# Designing a nanobody against an Entotheonella acetyltransferase

Target, an acetyltransferase from Entotheonella (possibly one domain of it): MGEGVWIRKHAIIGTNVAIGHYTHIGKKAEIGDTVADLYGVSIGDWSSIGKHTTIGFNVLVGHYTTVRKKVRIGNLVTIGDYVYIGKKAEICDGTVIPDYSVIPPNTKVGCP

Starting nanobody, numbered sequentially along the chain: QVKLQESGGGLVQPGGSLRLSCASSVPVSSFEEMGWYRQAPGKQRELVAGIVIYGRTFYADSVKGRFTISRDDAKNTVFLQMNSLTTEDTAVYYCNAEGRPRIDDPDYWGQGTQVTVSS

Backbone model:
């Protein structure tokens, strides 16, 4: 856990999750796998994960990146720096979201 | 309490233009996203345009190239410039603001302003 990290109540943080400095985790967010010791999740500095958002395993979220509420992020996902992911978006397994991307609300990316 | 107030709606002929305004009771820079949604009778509310931190914007495909969203921090206002209007743009337009990181991330909505495109 970095300095100045805010984790709101009822968030579930898995066993192999790294959270950068000044990053906010919203209420009831679920990040990583609480059961398996697989590859974890890394979330950069100055980022935010919105309430009720879920993130699987083996996921990288960069610095200065905002993931809004109720987003579903699968496994093996890479999200760059300065990315904005709108509410209720779905980022499916294996997706790479480049730096500075803006994903509108309710958008599916990398989904079959 | 956050209040959003839309204005600028009205009746316009096809091909015409309107500019919608959304005044905010708090600094517009305090939101992670502001935007415009619209709802035509019998349809679900749909995204029209959004503006996020760092000034980046996004648009629904149906309005791309015709509509422009902008933000004026000094006036605490977000605008939607609507050009080349068609009858399919007829709807109630709602201002939306989201994302204040230190607060239970509630959505804020205005009351709506009617836009009617008719000859």
């Amino acid at each position: 856990m970095g300095e100045g990290v805010w984790i709101r109540k009822h968030a579930i943080i898995g066993t192999n999750v790294a959270i950068g400095h000044y990053t906010h985790i919203g209420k009831k967010a679920e990040i990583g796998d609480t059961v398996a010791d697989l590859y974890g999740v890394s979330i950069g500095d100055w980022s935010s994960i919105g309430k009720h958002t879920t993130i699987g395993f083996n996921v990288l979220v960069g610095h200065y990146t905002t993931v809004r509420k109720k987003v579903r992020i699968g496994n093996l996902v890479t999200i760059g720096d300065y990315v904005y992911i709108g509410k209720k978006a779905e980022i499916c397994d294996g997706t790479v979201i480049p730096d500075y991307s803006v994903i509108p609300p309710n958008t599916k990316v990398g989904c079959p | 309490q956050v209040k959003l107030q839309e204005s600028g709606g009205g009746l316009v002929q096809p091909g015409g233009s309107l500019r919608l305004s959304c005044a905010s009771s708090v600094p517009v820079s305090s939101f992670e996203e502001m935007g415009w949604y619209r709802q035509a009778p019998g349809k679900q509310r749909e995204l029209v345009a959004g503006i996020v931190i760092y000034g980046r914007t996004f648009y629904a495909d149906s309005v791309k190239g015709r509509f422009t969203i902008s933000r004026d921090d000094a006036k605490n206002t977000v605008f939607l410039q609507m050009n080349s209007l068609t009858t399919e743009d007829t709807a109630v337009y709602y201002c939306n603001a989201e994302g204040r990181p230190r607060i239970d991330d509630p959505d804020y909505w205005g009351q709506g302003t009617q836009v009617t495109v008719s000859s």

All structures and outcomes here are computed, so any gain or loss in binding is a prediction rather than a measurement.

## The three CDRs and the target's basic patch

What does G99P do in the binder's CDR3?

Predicted affinity stays about level, and the parent sequence is kept. G99 only grazes target R68, whereas P99 makes a backbone hydrogen bond to it, and binder P101 settles against target S48. These added contacts bring no evident benefit.

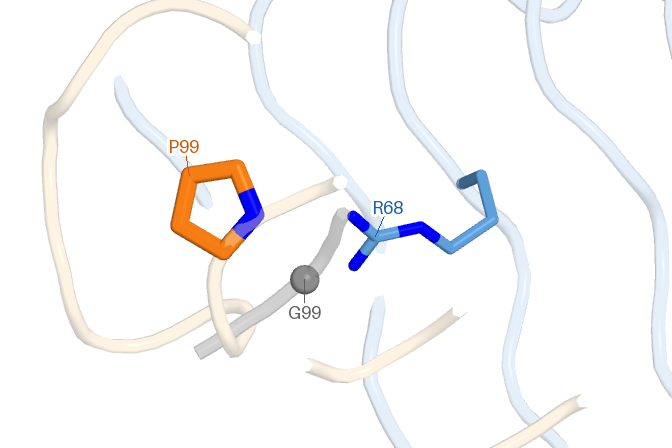
G99P beside target R68, with the old side chain in gray, the new one in orange and target residues in blue. In every panel, a dashed line is a polar contact in that particular model; the text goes by what most predictions agree on, which may be fewer bonds.

How does the binder fare with E32D in CDR1, Y54F in CDR2 and E98R in CDR3 together?

Predicted affinity falls sharply, and the step is discarded. In the parent sequence, E32 forms a salt bridge with target R68, E98 pairs with both R68 and K87, and Y54 has no consistent partner. The variant cannot be placed reliably. Arginine facing two positive side chains is a plausible cause, though this step does not isolate it.

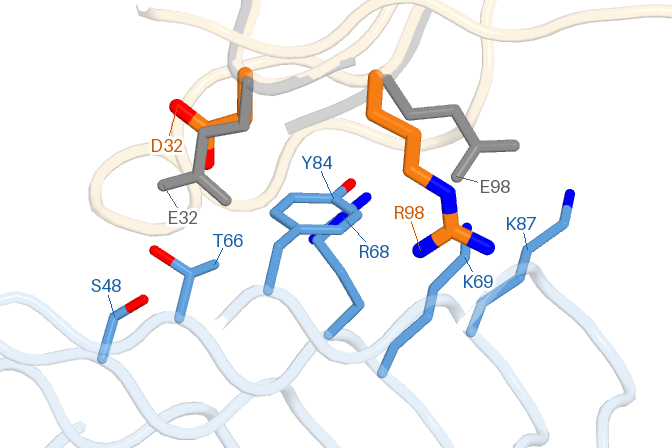
E98R and E32D laid onto the parent sequence's pose, near target R68, K69, Y84 and K87.

What follows from I53W in CDR2?

The change is predicted to impair binding and is dropped. Binder I53 has no stable target contact, and the tryptophan variant's placement is uncertain, so contacts cannot explain the loss. The large ring may be hard to accommodate.

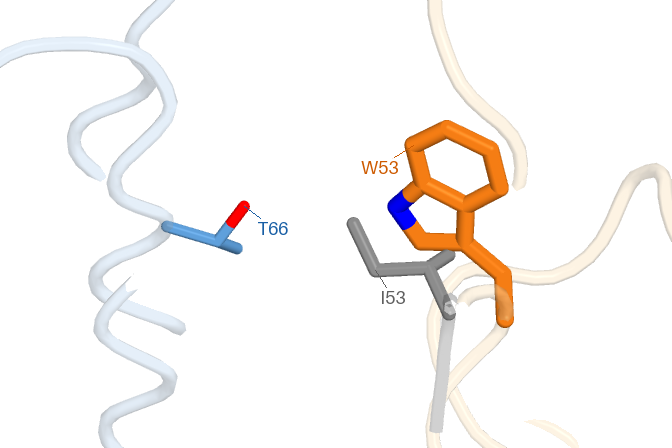
I53W laid onto the parent sequence's pose, near target T66.

What happens with E32D alone?

Predicted affinity rises, and D32 enters the parent sequence. The glutamate's salt bridge to target R68 gives way to faint contact with R68 and Y84, which does not explain the gain. Perhaps the shorter acid fits more easily while keeping negative charge nearby. The earlier triple loss thus probably involves Y54F or E98R.

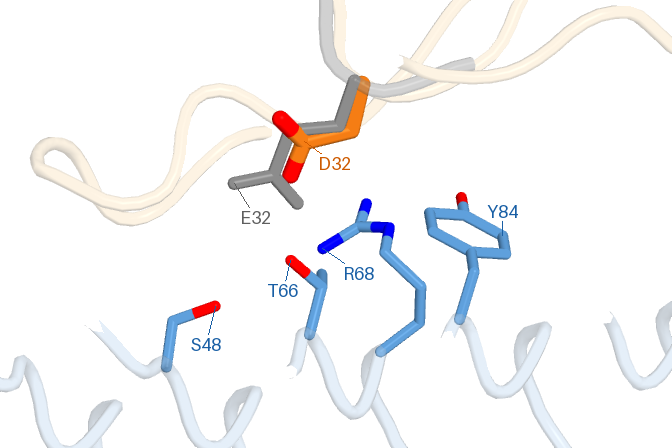
E32D among target S48, T66, R68 and Y84.

## CDR1, CDR2 and the target's tyrosines and prolines

How does Y54R in CDR2 affect binding?

It is predicted to impair binding, so tyrosine stays. Binder Y54 now rests against target Y82, and arginine does too, while binder D104 gains a salt bridge to target R8. An aromatic ring may suit Y82 better than a flexible, charged chain does.

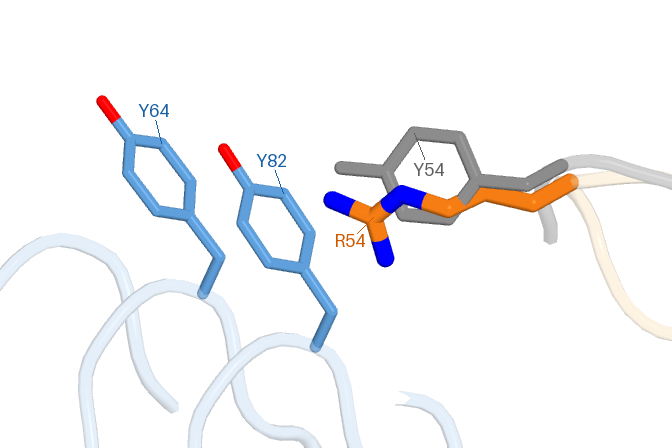
Y54R beside target Y64 and Y82.

Where does D32S in CDR1 lead?

Predicted affinity falls, and aspartate is retained. Serine makes a hydrogen bond to target R68, which D32 only brushes, and binder P101 gains contact with target S48. Losing negative charge near the arginine may outweigh both additions.

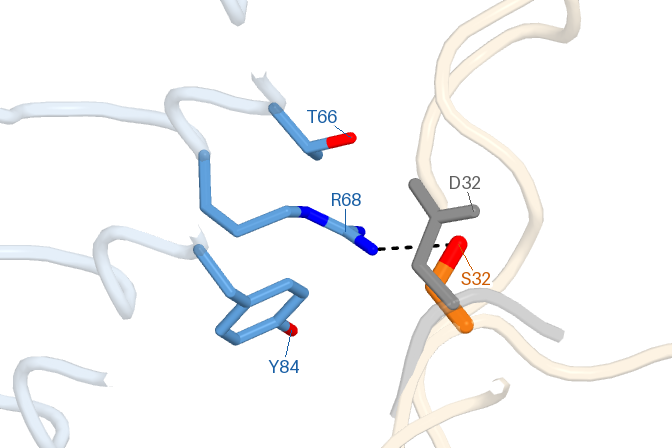
D32S near target T66, R68 and Y84.

What is the effect of F58I in CDR2?

This step is predicted to impair binding and is set aside. Binder F58 covers target V102, P104 and P105, but isoleucine reaches only V102 and P104. Binder L47 picks up P105, apparently without making good the loss. A broad ring seems to fit this nonpolar surface better than a smaller, branched chain.

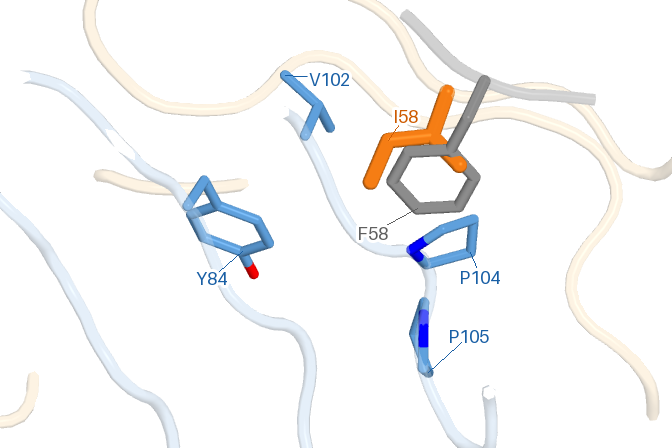
F58I with target Y84, V102, P104 and P105.

## The target's lysines and the surrounding contacts

What does D107E do in CDR3?

It is predicted to improve binding and joins D32 in the parent sequence. Both acids form salt bridges with target K69 and K87, but glutamate also lies against K69. Its extra methylene probably adds packing while preserving the charge pairs.

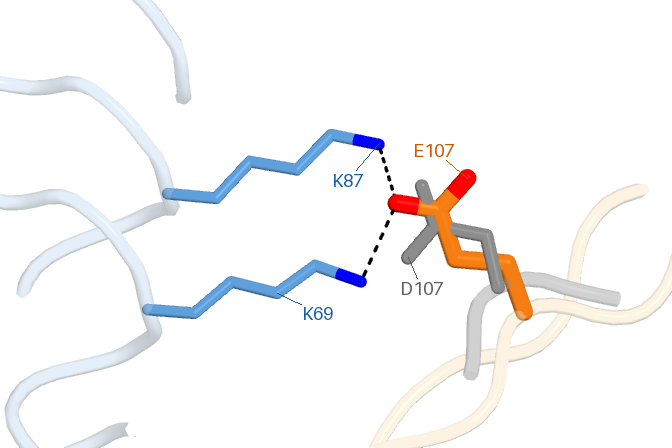
D107E with target K69 and K87.

What comes of combining F58I in CDR2 with P101K and D104M in CDR3?

Predicted affinity falls steeply, and none is kept. Binder I58 holds target V102 but loses both prolines. M104 gives up the aspartate's salt bridge to target R8, and binder position 101 has no lasting contact before or after.

The whole binder also shifts. Its E33, Y37 and Y54 gain contacts with target R68, K87 and Y64, respectively, while its D105 stops packing against target K69. F58I probably contributes, given its result alone, but the shares cannot be separated.

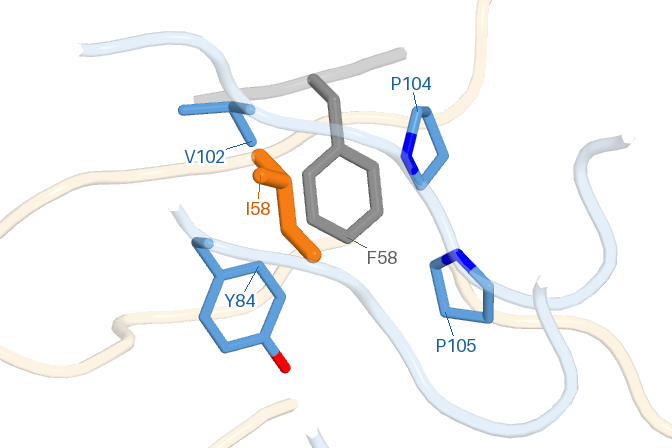
F58I within the combined step, with target Y84, V102, P104 and P105.

How do D32T, R56K and P101S, one in each CDR, perform together?

They are predicted to impair binding greatly, leaving the parent sequence unchanged. Binder R56 hydrogen-bonds to the backbone of target Y82 and Y100; lysine loses those bonds and keeps only the packing on target V102. T32 sits more closely against target R68 and Y84 but lacks a charge. Binder S101, like the proline, finds no steady partner, although binder R102 gains a bond to the backbone of target S47. Losing either the branched donor group of R56 or the acid at 32 could matter.

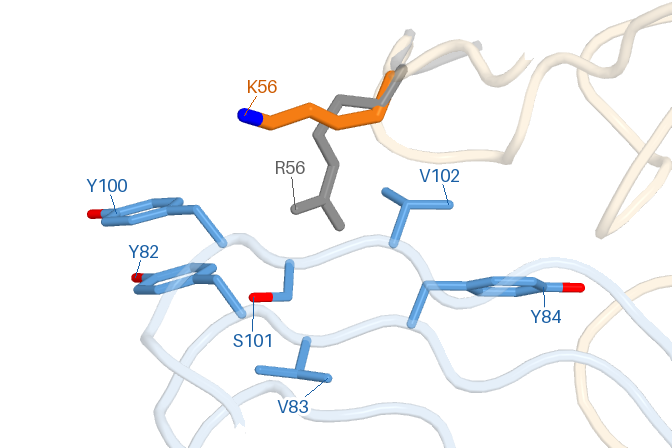
R56K near target Y82, Y84, Y100 and V102.

What happens with D105T in CDR3?

A large fall in predicted affinity rules it out. Binder D105 forms a salt bridge with target R68 and meets K69 through packing and a backbone hydrogen bond. Threonine keeps none of this, and binder E98 also loses its packing against target K87. New contacts from binder G99 to target R68 and from P101 to target S48 seem a poor substitute for a well-placed acid.

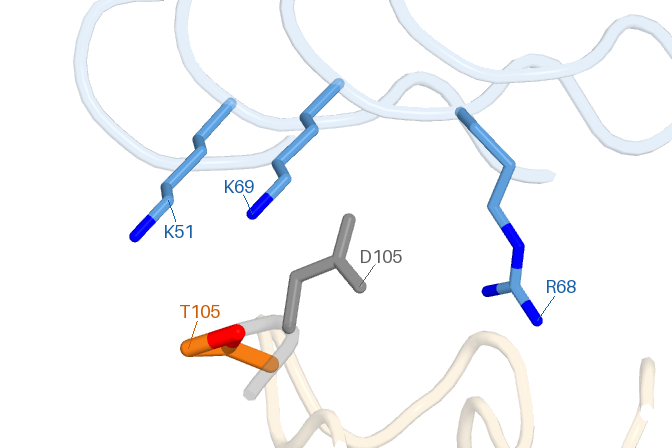
D105T beside target K51, R68 and K69.

How does the binder respond to E107M in CDR3?

Its predicted affinity falls, so glutamate remains. Methionine only skims target K69 and K87, losing the salt bridges. Elsewhere, binder R102 approaches the like-charged target R8, and binder E33 loses packing on target Y84. Length at 107 appears useful only together with negative charge.

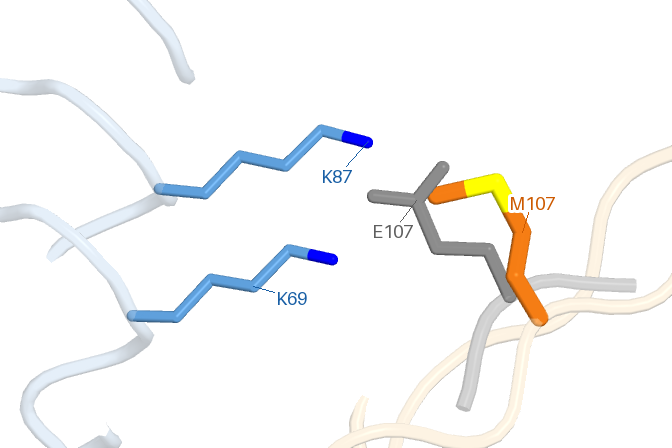
E107M with target K69 and K87.

## CDR2 at target Y84

What does V52F do in CDR2?

It is predicted to impair binding severely, and valine stays. Binder V52 rests on target Y84, and phenylalanine reaches target V102 as well. However, binder F58 loses target V102 and P105, and binder R56 loses its bond to the target Y82 backbone. R56 gains packing on target Y100, and binder P101 on target S48, yet the ring seems to crowd its neighbors out of more valuable contacts.

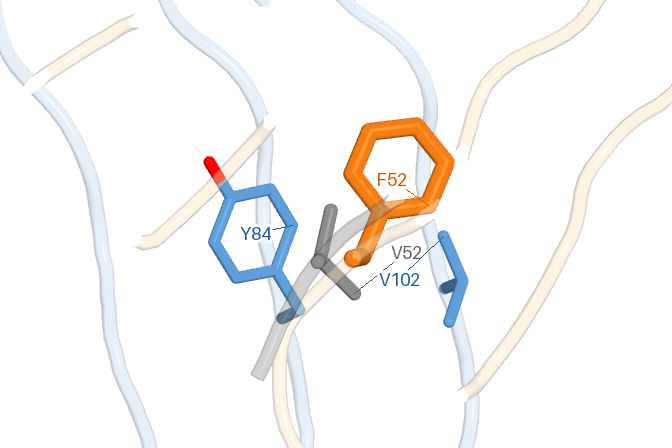
V52F beside target Y84 and V102.

## CDR3 along the target's loops, with CDR2

What follows from reversing a CDR3 charge with R102E?

Predicted binding is essentially unchanged, and the parent sequence keeps arginine. Either residue lies against target W6. Glutamate adds a backbone hydrogen bond to target R8, while binder G99, P101 and D105 gain contacts with target R68, S48 and K51, respectively. The sign of this charge appears to matter little.

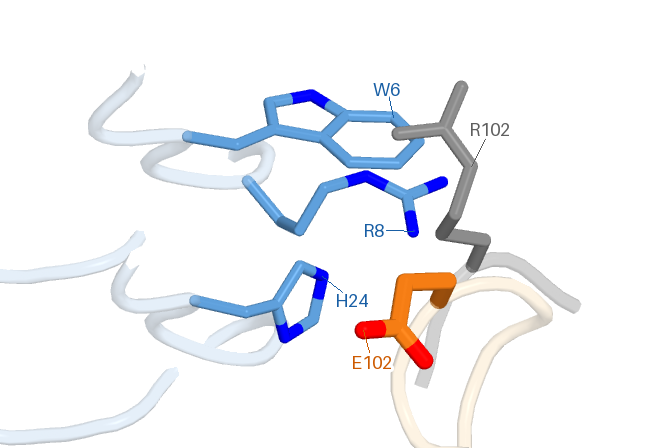
R102E near target W6, R8 and H24.

What results from I53L in CDR2 together with D104G and D105E in CDR3?

Predicted affinity rises, and all three enter the parent sequence. Binder E105 keeps the salt bridge to target R68 and its own backbone bond to K69. It now packs along target G50, K51, R68 and K69 and hydrogen-bonds to the backbone of K51 and K69. G104 trades the salt bridge with target R8 for a backbone bond to K51, while L53 loses the isoleucine's light touch on target T66 and Y84.

Nearby, binder G99 and R102 gain backbone bonds to target R68 and R8, respectively, and binder P101 meets target S48. Glycine's flexibility may help the longer acid settle in, but no change can be credited alone.

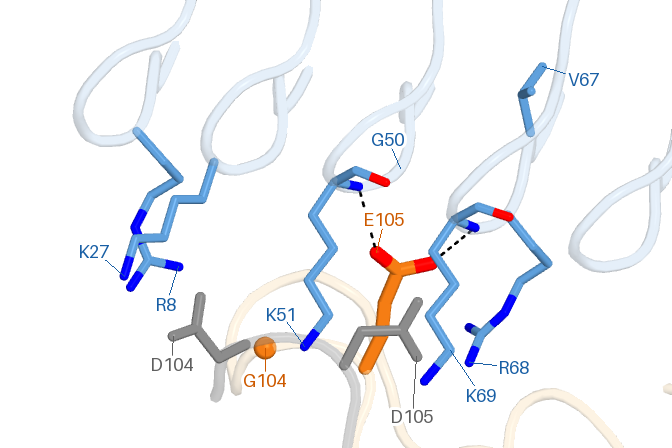
D105E and D104G with target R8, G50, K51, R68 and K69.

What comes of F58Y in CDR2 with R100P and P101V in CDR3?

Predicted affinity holds about steady, and the changes are not adopted. Y58 covers target V102, P104 and P105 as phenylalanine does, and binder position 100 still only grazes target R68. V101 keeps target S48 and exchanges H24 for I49 and G50. Binder V52, L53 and Y54 gain packing on target V102, Y84 and Y82, respectively. Against that, binder R102 leaves target W6, and E105 loses its packing on target K51 and its own backbone bond to K69. The gains and losses may cancel.

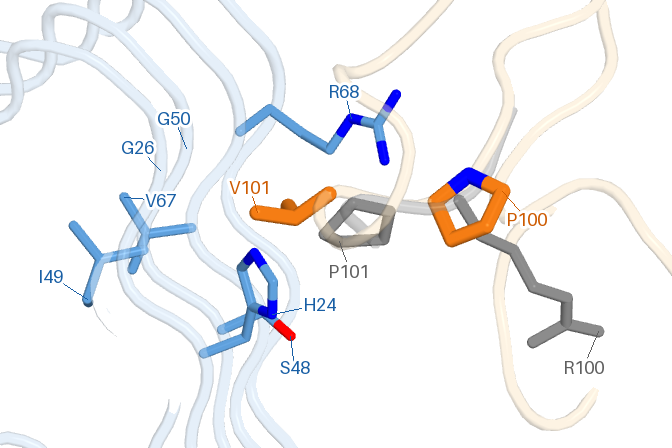
P101V and R100P near target H24, S48, I49, G50 and R68.

## The whole interface

The best design carries E32D, I53L, D104G, D105E and D107E. Its predicted affinity is far above the starting nanobody's, and its interface is modelled with confidence, with D32 now forming a salt bridge to target R68.

Its sequence: QVKLQESGGGLVQPGGSLRLSCASSVPVSSFDEMGWYRQAPGKQRELVAGIVLYGRTFYADSVKGRFTISRDDAKNTVFLQMNSLTTEDTAVYYCNAEGRPRIGEPEYWGQGTQVTVSS

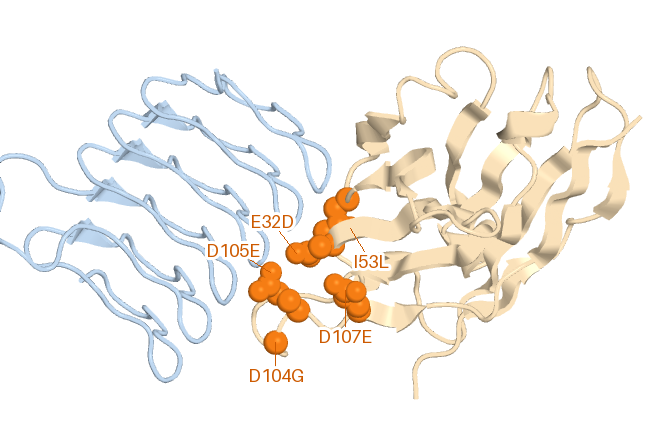
The final complex, with the target in pale blue, the binder in pale orange and side chains that differ from the start as orange spheres.

The predictions favor acids facing target R68, K69 and K87: aspartate at binder position 32 and glutamate at 98, 105 and 107, with E105 tested only alongside G104 and L53. On the neighboring surface, they favor keeping binder E33 and the compact V52 against target Y84, R56 bonded to the backbone of target Y82 and Y100, and an aromatic ring at 58 over target V102, P104 and P105. Binder position 102 tolerates either charge.

They disfavor neutral residues at binder positions 32, 105 and 107, bulky rings at 52 or 53, isoleucine at 58, and arginine at 54 or, probably, 98. A new contact seldom appears to repay the loss of a well-placed acid or the disruption of CDR2 packing.